Mutations in a minibinder against a HicB-like antitoxin protein

The target is a HicB-like antitoxin of toxin-antitoxin system domain-containing protein from Pseudomonadota.

Target sequence: MKFDPEAYTITIRKEEIDDEILYVGRVAEFPNISVFEEDFETARNLVIDAIKTLKNIADETHSEFPHPYLATSNEFRERASSFS

Starting binder sequence: MHEKILEIAAKKAKDREEAGELIWKIAEAYAEIYYPDDPVVEVTVAPFPDKDGEWALISINGEPKLAVLIEEDDDGYYNLEAFEAEDYFAALQ

Backbone model:
């Protein structure tokens, strides 16, 4: 499958941290990725950049790399339902 | 769908950053209208595996409520179309 860092499940939440409003970006497939930025799209772009960096490292080390959970429409439907 | 949400979604965005701002404004408007008690608002962005376009799923207190389709038009502007999450999931079949 072709690598597409935008195919991963990226979630942005606005949080107040130390009297500052920040957008927190996370990725379902990479639970240890967290970014904290001042606006929505910057947070999303930094998550995408982090995924690309991890892919480069995996390629250099010949390691397997997680596939996006949203590989099919049924998979996306089940993931969305788990949020309820 | 509430008129206020449709008004925000009808705006064109000149670039991807403005499209993101509009998506967040939709999410906040929805939360303000229906969830007066400081709800947790989340936006999840993922491609539609079998369809053109990019989608944003708006969740309130962990429940998906709206899906917003993001499409670039021929003039380079980004257009938004909001759906109830139930309708979005029905279209995936």
């Amino acid at each position: 499958m072709k690598f597409d860092p935008e195919a991963y499940t990226i979630t942005i939440r606005k949080e107040e941290i130390d009297d500052e409003i920040l957008y927190v970006g996370r990725v379902a497939e990479f639970p240890n990725i967290s970014v904290f930025e001042e606006d929505f799209e910057t947070a999303r772009n930094l998550v995408i950049d982090a995924i690309k960096t991890l892919k480069n490292i995996a390629d250099e080390t010949h390691s397997e790399f997680p596939h996006p959970y949203l590989a099919t429409s049924n998979e996306f439907r089940e993931r969305a339902s788990s949020f309820s | 769908m509430h008129e206020k949400i449709l008004e925000i979604a009808a705006k064109k965005a000149k670039d991807r950053e403005e499209a993101g701002e509009l998506i967040w404004k939709i999410a906040e408007a929805y939360a303000e209208i229906y969830y007066p008690d400081d709800p947790v608002v989340e936006v999840t962005v993922a491609p539609f595996p079998d369809k053109d376009g990019e989608w944003a799923l708006i969740s309130i207190n962990g429940e998906p409520k709206l899906a917003v389709l993001i499409e670039e038009d021929d003039d380079g502007y980004y257009n938004l179309e909001a759906f109830e999450a139930e309708d979005y999931f029905a279209a995936l079949q």

Binding has not been measured, and every structure and effect described here is a computed prediction.

The first variant carries Leu57→Met and Phe89→Val, and predicted binding is essentially unchanged. Neither original binder residue has a steady partner. Met57, in strand 2, now meets target Phe76, and Val89, in helix 3, meets target Ala80. These nonpolar contacts bring no net gain, so the starting binder remains the working design.

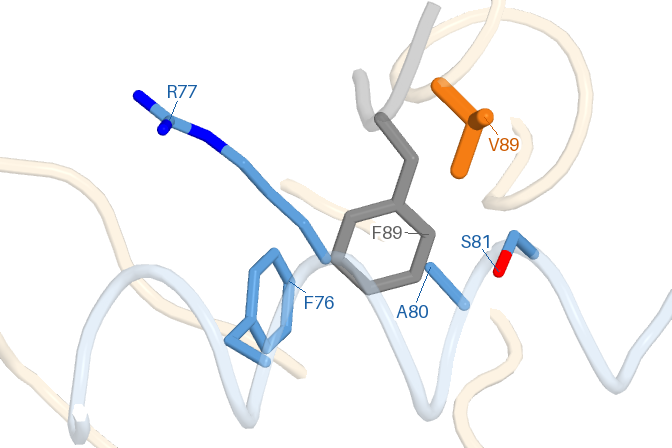
Phe89→Val near target Phe76, Arg77, Ala80 and Ser81, with the old side chain gray, the new one orange and target residues blue. These views use one predicted model apiece and draw its polar contacts as dashes; the text counts only contacts that most of the models share.

Glu42→Leu, Glu54→Ala and Gly62→Arg together are predicted to weaken binding. The binder gives up salt bridges from Glu42 in strand 1 to target Arg13 and from Glu54 in strand 2 to target Arg44; its loop residue Gly62 has no regular contact to lose. The variant cannot be placed reliably on the target, and no single mutation can be blamed.

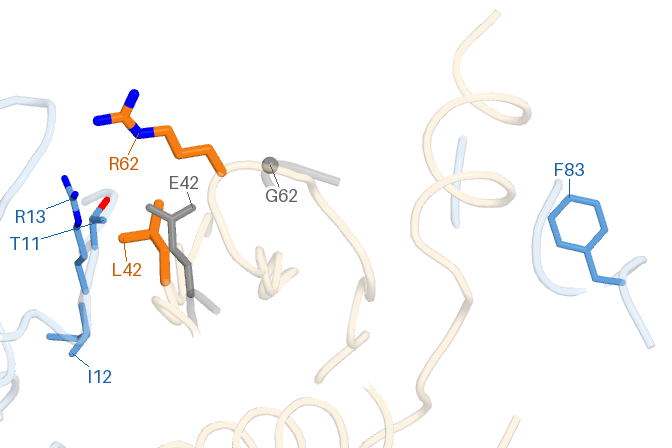
Glu42→Leu and Gly62→Arg with target Thr11, Ile12, Arg13 and Phe83.

With Glu63→Ile and Leu92→Gln, predicted binding stays about level. Binder position 63, in strand 3, has no lasting contact either way, and position 92, in helix 3, still only grazes target Arg77. Neither mutation is kept.

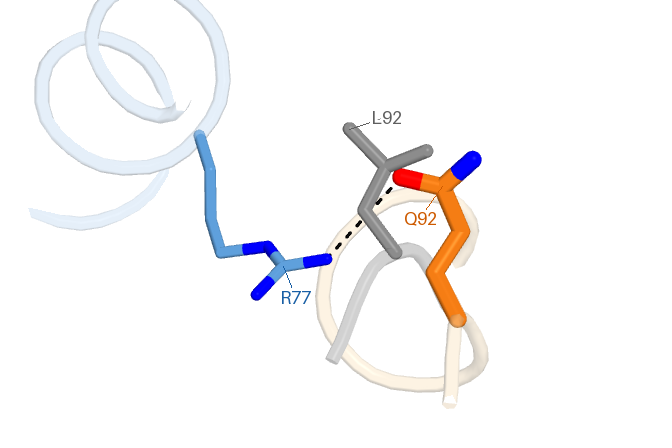
Leu92→Gln beside target Arg77, with the old binder laid onto the new pose.

Val45→Met is superior by the score. This strand 1 residue keeps its backbone hydrogen bond to target Ile10 and its contact with target Arg44, and now also reaches target Phe40. The longer, flexible side chain probably fills nonpolar space that valine cannot. The binder shifts, pairing its Val41 backbone with target Lys14 and forming a salt bridge from its Lys51 to target Asp4. This becomes the working design.

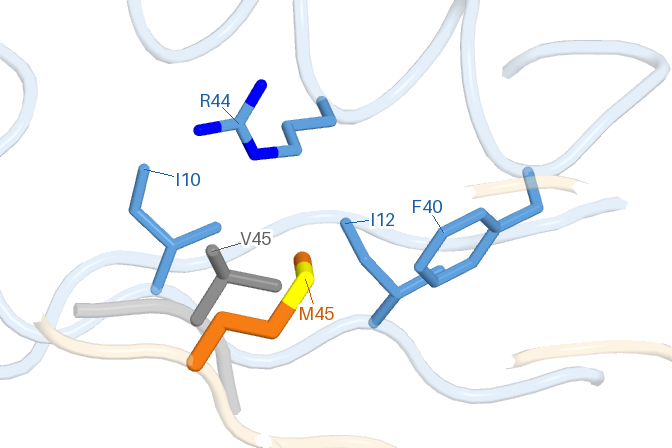
Val45→Met among target Ile10, Ile12, Phe40 and Arg44.

Val43→His with Phe89→Trp reduces predicted binding. In binder strand 1, His43 retains the backbone pairing with target Ile12 and the contact with target Phe40, adding a hydrogen bond to the Ile12 backbone. Binder Trp89 rests on target Ala80, as phenylalanine does. A polar ring may suit the surface around Phe40 poorly, although the bulkier tryptophan could also be responsible.

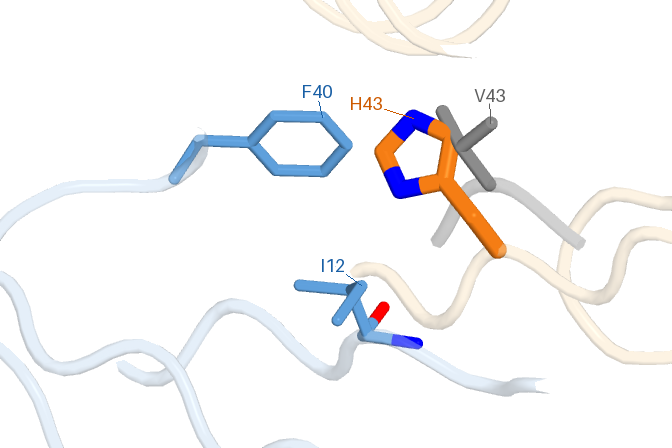
Val43→His beside target Ile12 and Phe40.

The pair Ala46→Phe and Tyr88→Val is inferior by the score. Binder position 46, in strand 1, trades target Leu70 for Phe76. Position 88, in helix 3, goes from brushing target Phe76 to lying against target Phe76, Ala80 and Phe83. The added nonpolar contact may not repay losses elsewhere, including the salt bridge to target Asp4.

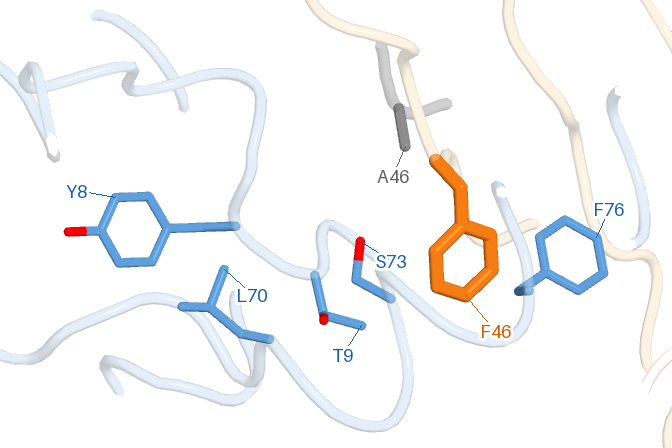
Ala46→Phe with target Tyr8, Thr9, Leu70, Ser73 and Phe76.

Arg16→Tyr and Pro49→Ser are predicted to weaken binding. Tyrosine in binder helix 2 removes a positive charge near target Arg44 and touches target Glu41, but serine in strand 1 loses proline's contacts with target Ser73 and Phe76. The binder moves and its backbone pairing with target Lys14 disappears. These losses plausibly outweigh any relief of repulsion.

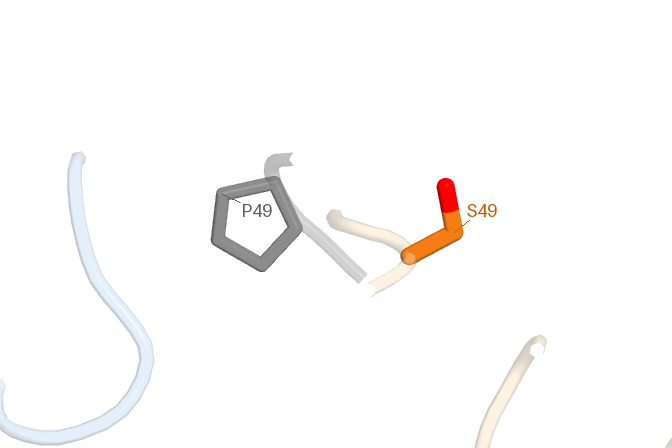
Pro49→Ser, with the old binder laid onto the new pose and no target residue near enough to draw.

For Val41→Lys, Pro49→Ala and Leu92→Tyr, predicted binding is about the same. Binder Lys41 preserves the hydrogen bond to target Lys14, which needs only backbone atoms. Ala49 merely skims target residues 71 to 73, whereas Tyr92 sits more firmly against target Arg77 than leucine does. Loss and gain may cancel, and the working design stands.

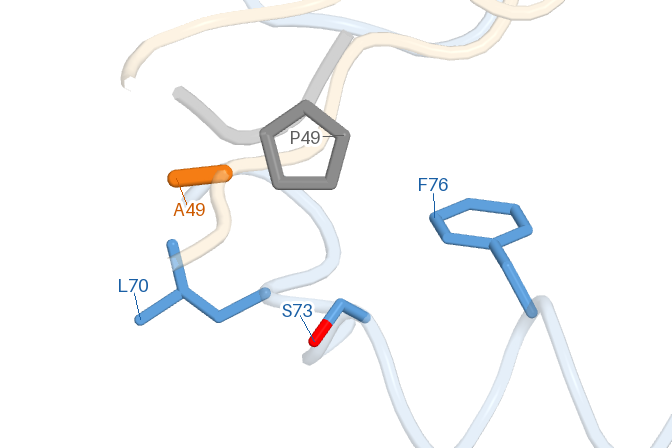
Pro49→Ala near target Leu70, Ser73 and Phe76.

Glu42→Tyr alone is far inferior by the score. The binder's glutamate lies against target Thr11 and Arg13 and pairs with the arginine's charge, while the tyrosine variant has no dependable predicted placement. A bulky aromatic ring seems to sacrifice the salt bridge without supplying a suitable fit in return.

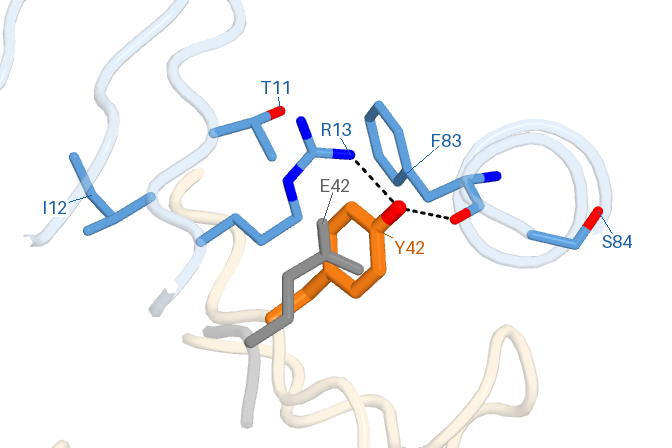
Glu42→Tyr with target Thr11, Ile12, Arg13, Phe83 and Ser84.

Gly20→Asn and Phe89→Asn leave predicted binding roughly unchanged. In binder helix 2, Asn20 turns glycine's faint contact with target Glu41 into a hydrogen bond, but Asn89 scarcely reaches target Ala80, and the salt bridge to target Asp4 is lost. The variant is set aside.

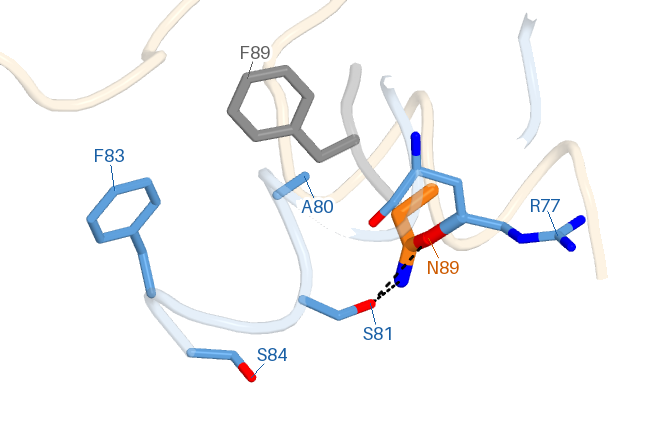
Phe89→Asn near target Arg77, Ala80, Ser81 and Phe83.

Glu21→Lys with Glu42→Ile is predicted to strengthen binding. Binder position 21, in helix 2, goes from no steady partner to a light touch on target Arg44 and Asn45. Binder Ile42 stays against target Arg13 without a salt bridge, so that charge pair is dispensable here. Beta-branched isoleucine may suit the strand better than leucine or tyrosine, although its effect is not isolated. The binder resettles with its Trp24 against target Ile10, Ile12 and Arg44, and both mutations enter the working design.

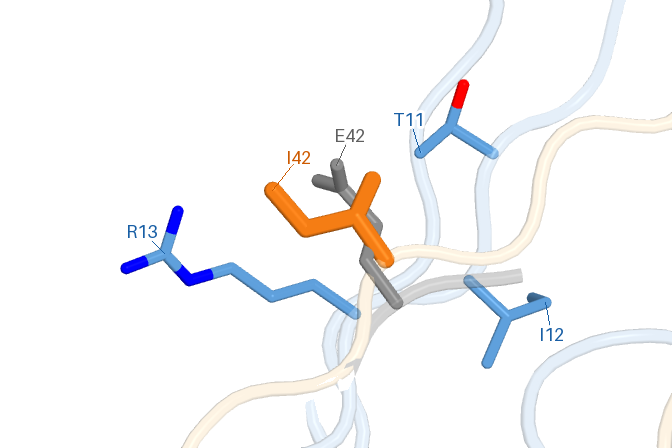
Glu42→Ile beside target Thr11, Ile12 and Arg13.

With Glu17→Lys and Thr44→Gln, predicted binding is greatly reduced. No trustworthy complex emerges, so explanations are tentative. Glutamine may be too long to reproduce the hydrogen bond from binder Thr44, in strand 1, to target Thr11. Lysine in helix 2 could also be repelled by target Arg44 and Lys52, which the glutamate lightly touches.

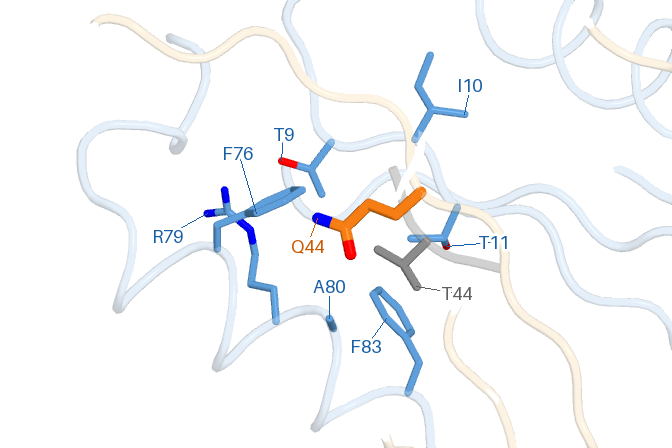
Thr44→Gln with target Thr9, Ile10, Thr11, Phe76 and Phe83.

Glu28→Gln by itself leaves predicted binding much as it is. Both side chains lean from binder helix 2 onto target Phe40. A new backbone hydrogen bond between binder Asp38 and target Lys14 brings no clear benefit, and the working design is retained.

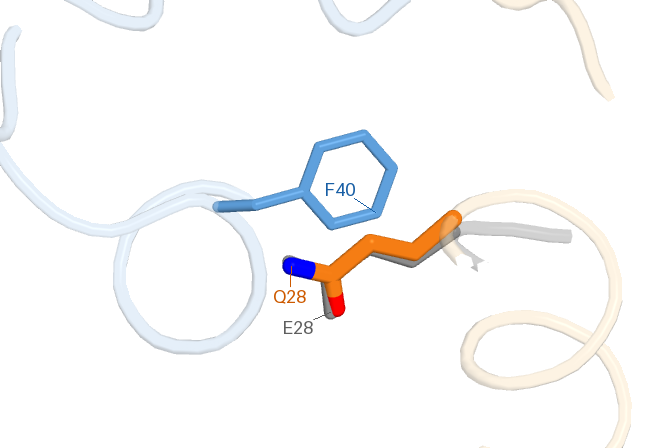
Glu28→Gln beside target Phe40.

Glu28→Gln combined with Leu57→Met is superior by the score. The two positions keep their respective partners, target Phe40 and Phe76. Binder Pro64 now also meets Phe76, and binder Arg16 forms a salt bridge with target Asp4. Comparison with the preceding variant points to methionine, perhaps adapting to the aromatic ring. Its benefit seems to depend on context, since the first variant also contains it and gains nothing. Both mutations are carried forward.

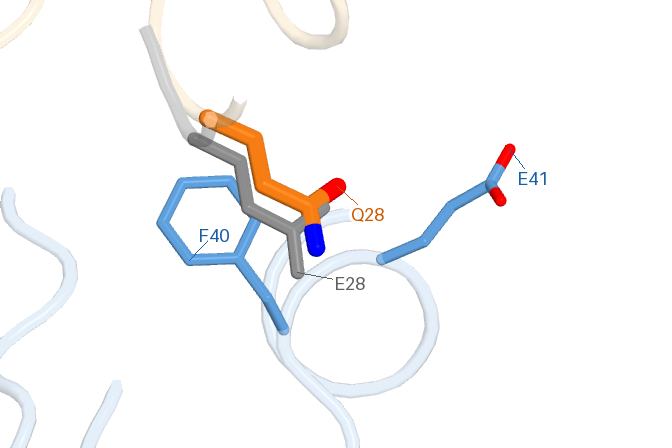
Glu28→Gln near target Phe40 and Glu41.

Trp24→Phe, Val40→Thr and Ile70→Leu together improve predicted binding. In binder helix 2, the smaller ring keeps target Ile10, Phe40 and Arg44 while releasing Ile12. Binder Thr40, in strand 1, settles against target Arg13, which valine only brushes, and position 70, in strand 3, remains without a steady contact. Binder Tyr88 gains a hydrogen bond to target Ser73. The credit cannot be divided, and all three join the working design.

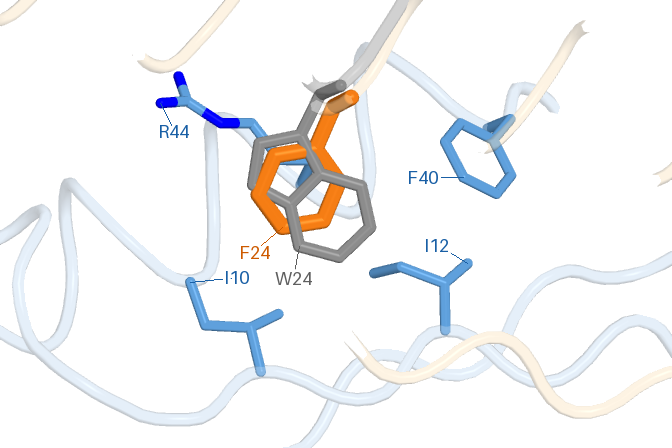
Trp24→Phe among target Ile10, Ile12, Phe40 and Arg44.

Phe24→Tyr and Phe89→Lys are predicted to weaken binding sharply. Binder Tyr24 keeps phenylalanine's partners and adds target Ile12, but brings a hydroxyl into largely nonpolar surroundings. Binder position 89 leaves target Phe76, Arg77 and Ala80 for Ser81. Burial of the hydroxyl, lost aromatic packing or repulsion between lysine and Arg77 could each contribute.

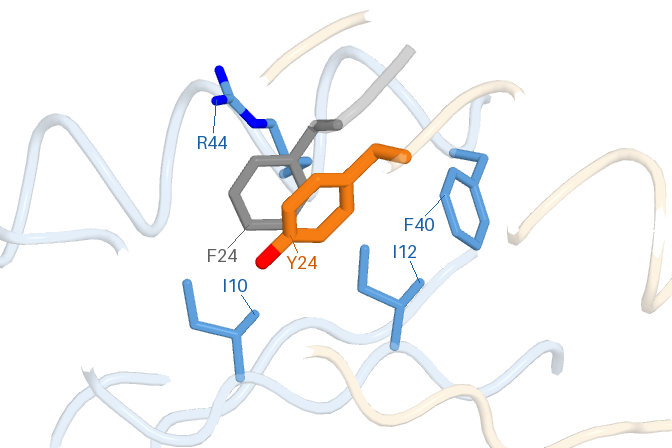
Phe24→Tyr among target Ile10, Ile12, Phe40 and Arg44.

The variant with Gly62→Leu, Phe89→Ala and Leu92→Met is far inferior by the score. In binder helix 3, Ala89 meets only target Phe83, and Met92 loses leucine's hold on target Ser73 and Arg77. In the loop, Leu62 lacks even glycine's slight contact with target Phe83. Poorer packing against this target helix is a likely cause, though backbone pairing with target Glu16 is also lost.

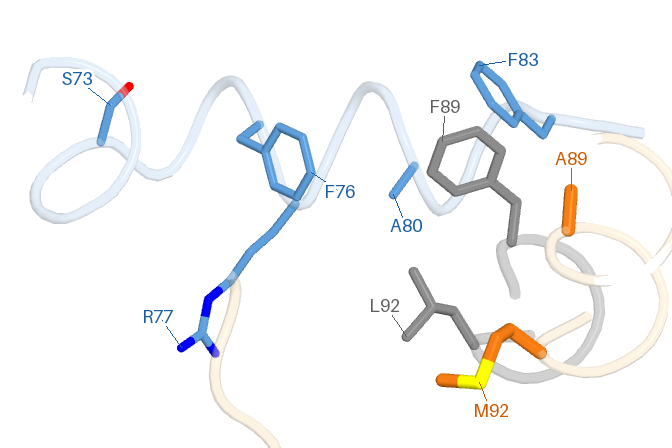
Phe89→Ala and Leu92→Met with target Ser73, Phe76, Arg77, Ala80 and Phe83.

The best design overall carries Glu21→Lys, Trp24→Phe, Glu28→Gln, Val40→Thr, Glu42→Ile, Val45→Met, Leu57→Met and Ile70→Leu. It is far superior to the start by the score, and its interface is predicted with confidence.

Final binder sequence: MHEKILEIAAKKAKDREEAGKLIFKIAQAYAEIYYPDDPTVIVTMAPFPDKDGEWAMISINGEPKLAVLLEEDDDGYYNLEAFEAEDYFAALQ

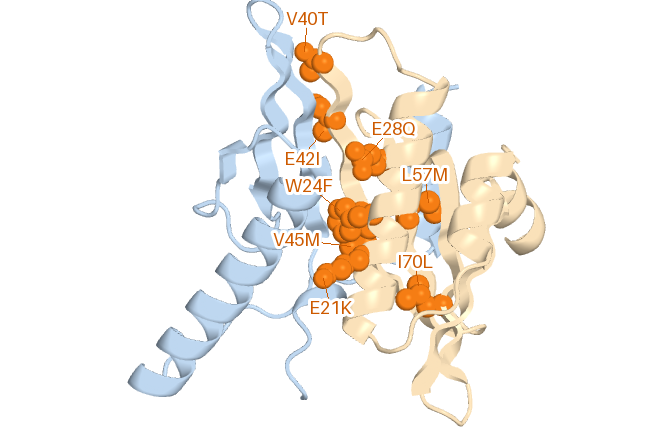
The whole final complex, with the target pale blue, the binder pale orange and side chains that differ from the start as orange spheres.

The predictions favor a binder that pairs backbone to backbone with the target's strand, through binder positions 39, 41, 43 and 45 opposite target Glu16, Lys14, Ile12 and Ile10. Methionine at binder position 45 has the clearest support. The favored strand also has compact, beta-branched side chains: Thr40 and Ile42 against target Arg13, Val43 against target Phe40, and Thr44 hydrogen-bonded to target Thr11.

Around that strand, the predictions favor nonpolar packing on two patches. Binder Phe24 covers target Ile10, Phe40 and Arg44, while binder Met57, Phe89 and Leu92 cover the target helix from Ser73 to Ala80. They argue against tyrosine at binder position 42. Less certainly, because the mutations come in combinations, they disfavor polar rings at binder positions 24 and 43, a longer side chain at 44, a bulky ring at 46, serine at 49, and a small or charged residue at 89 once that position is seated against the target helix.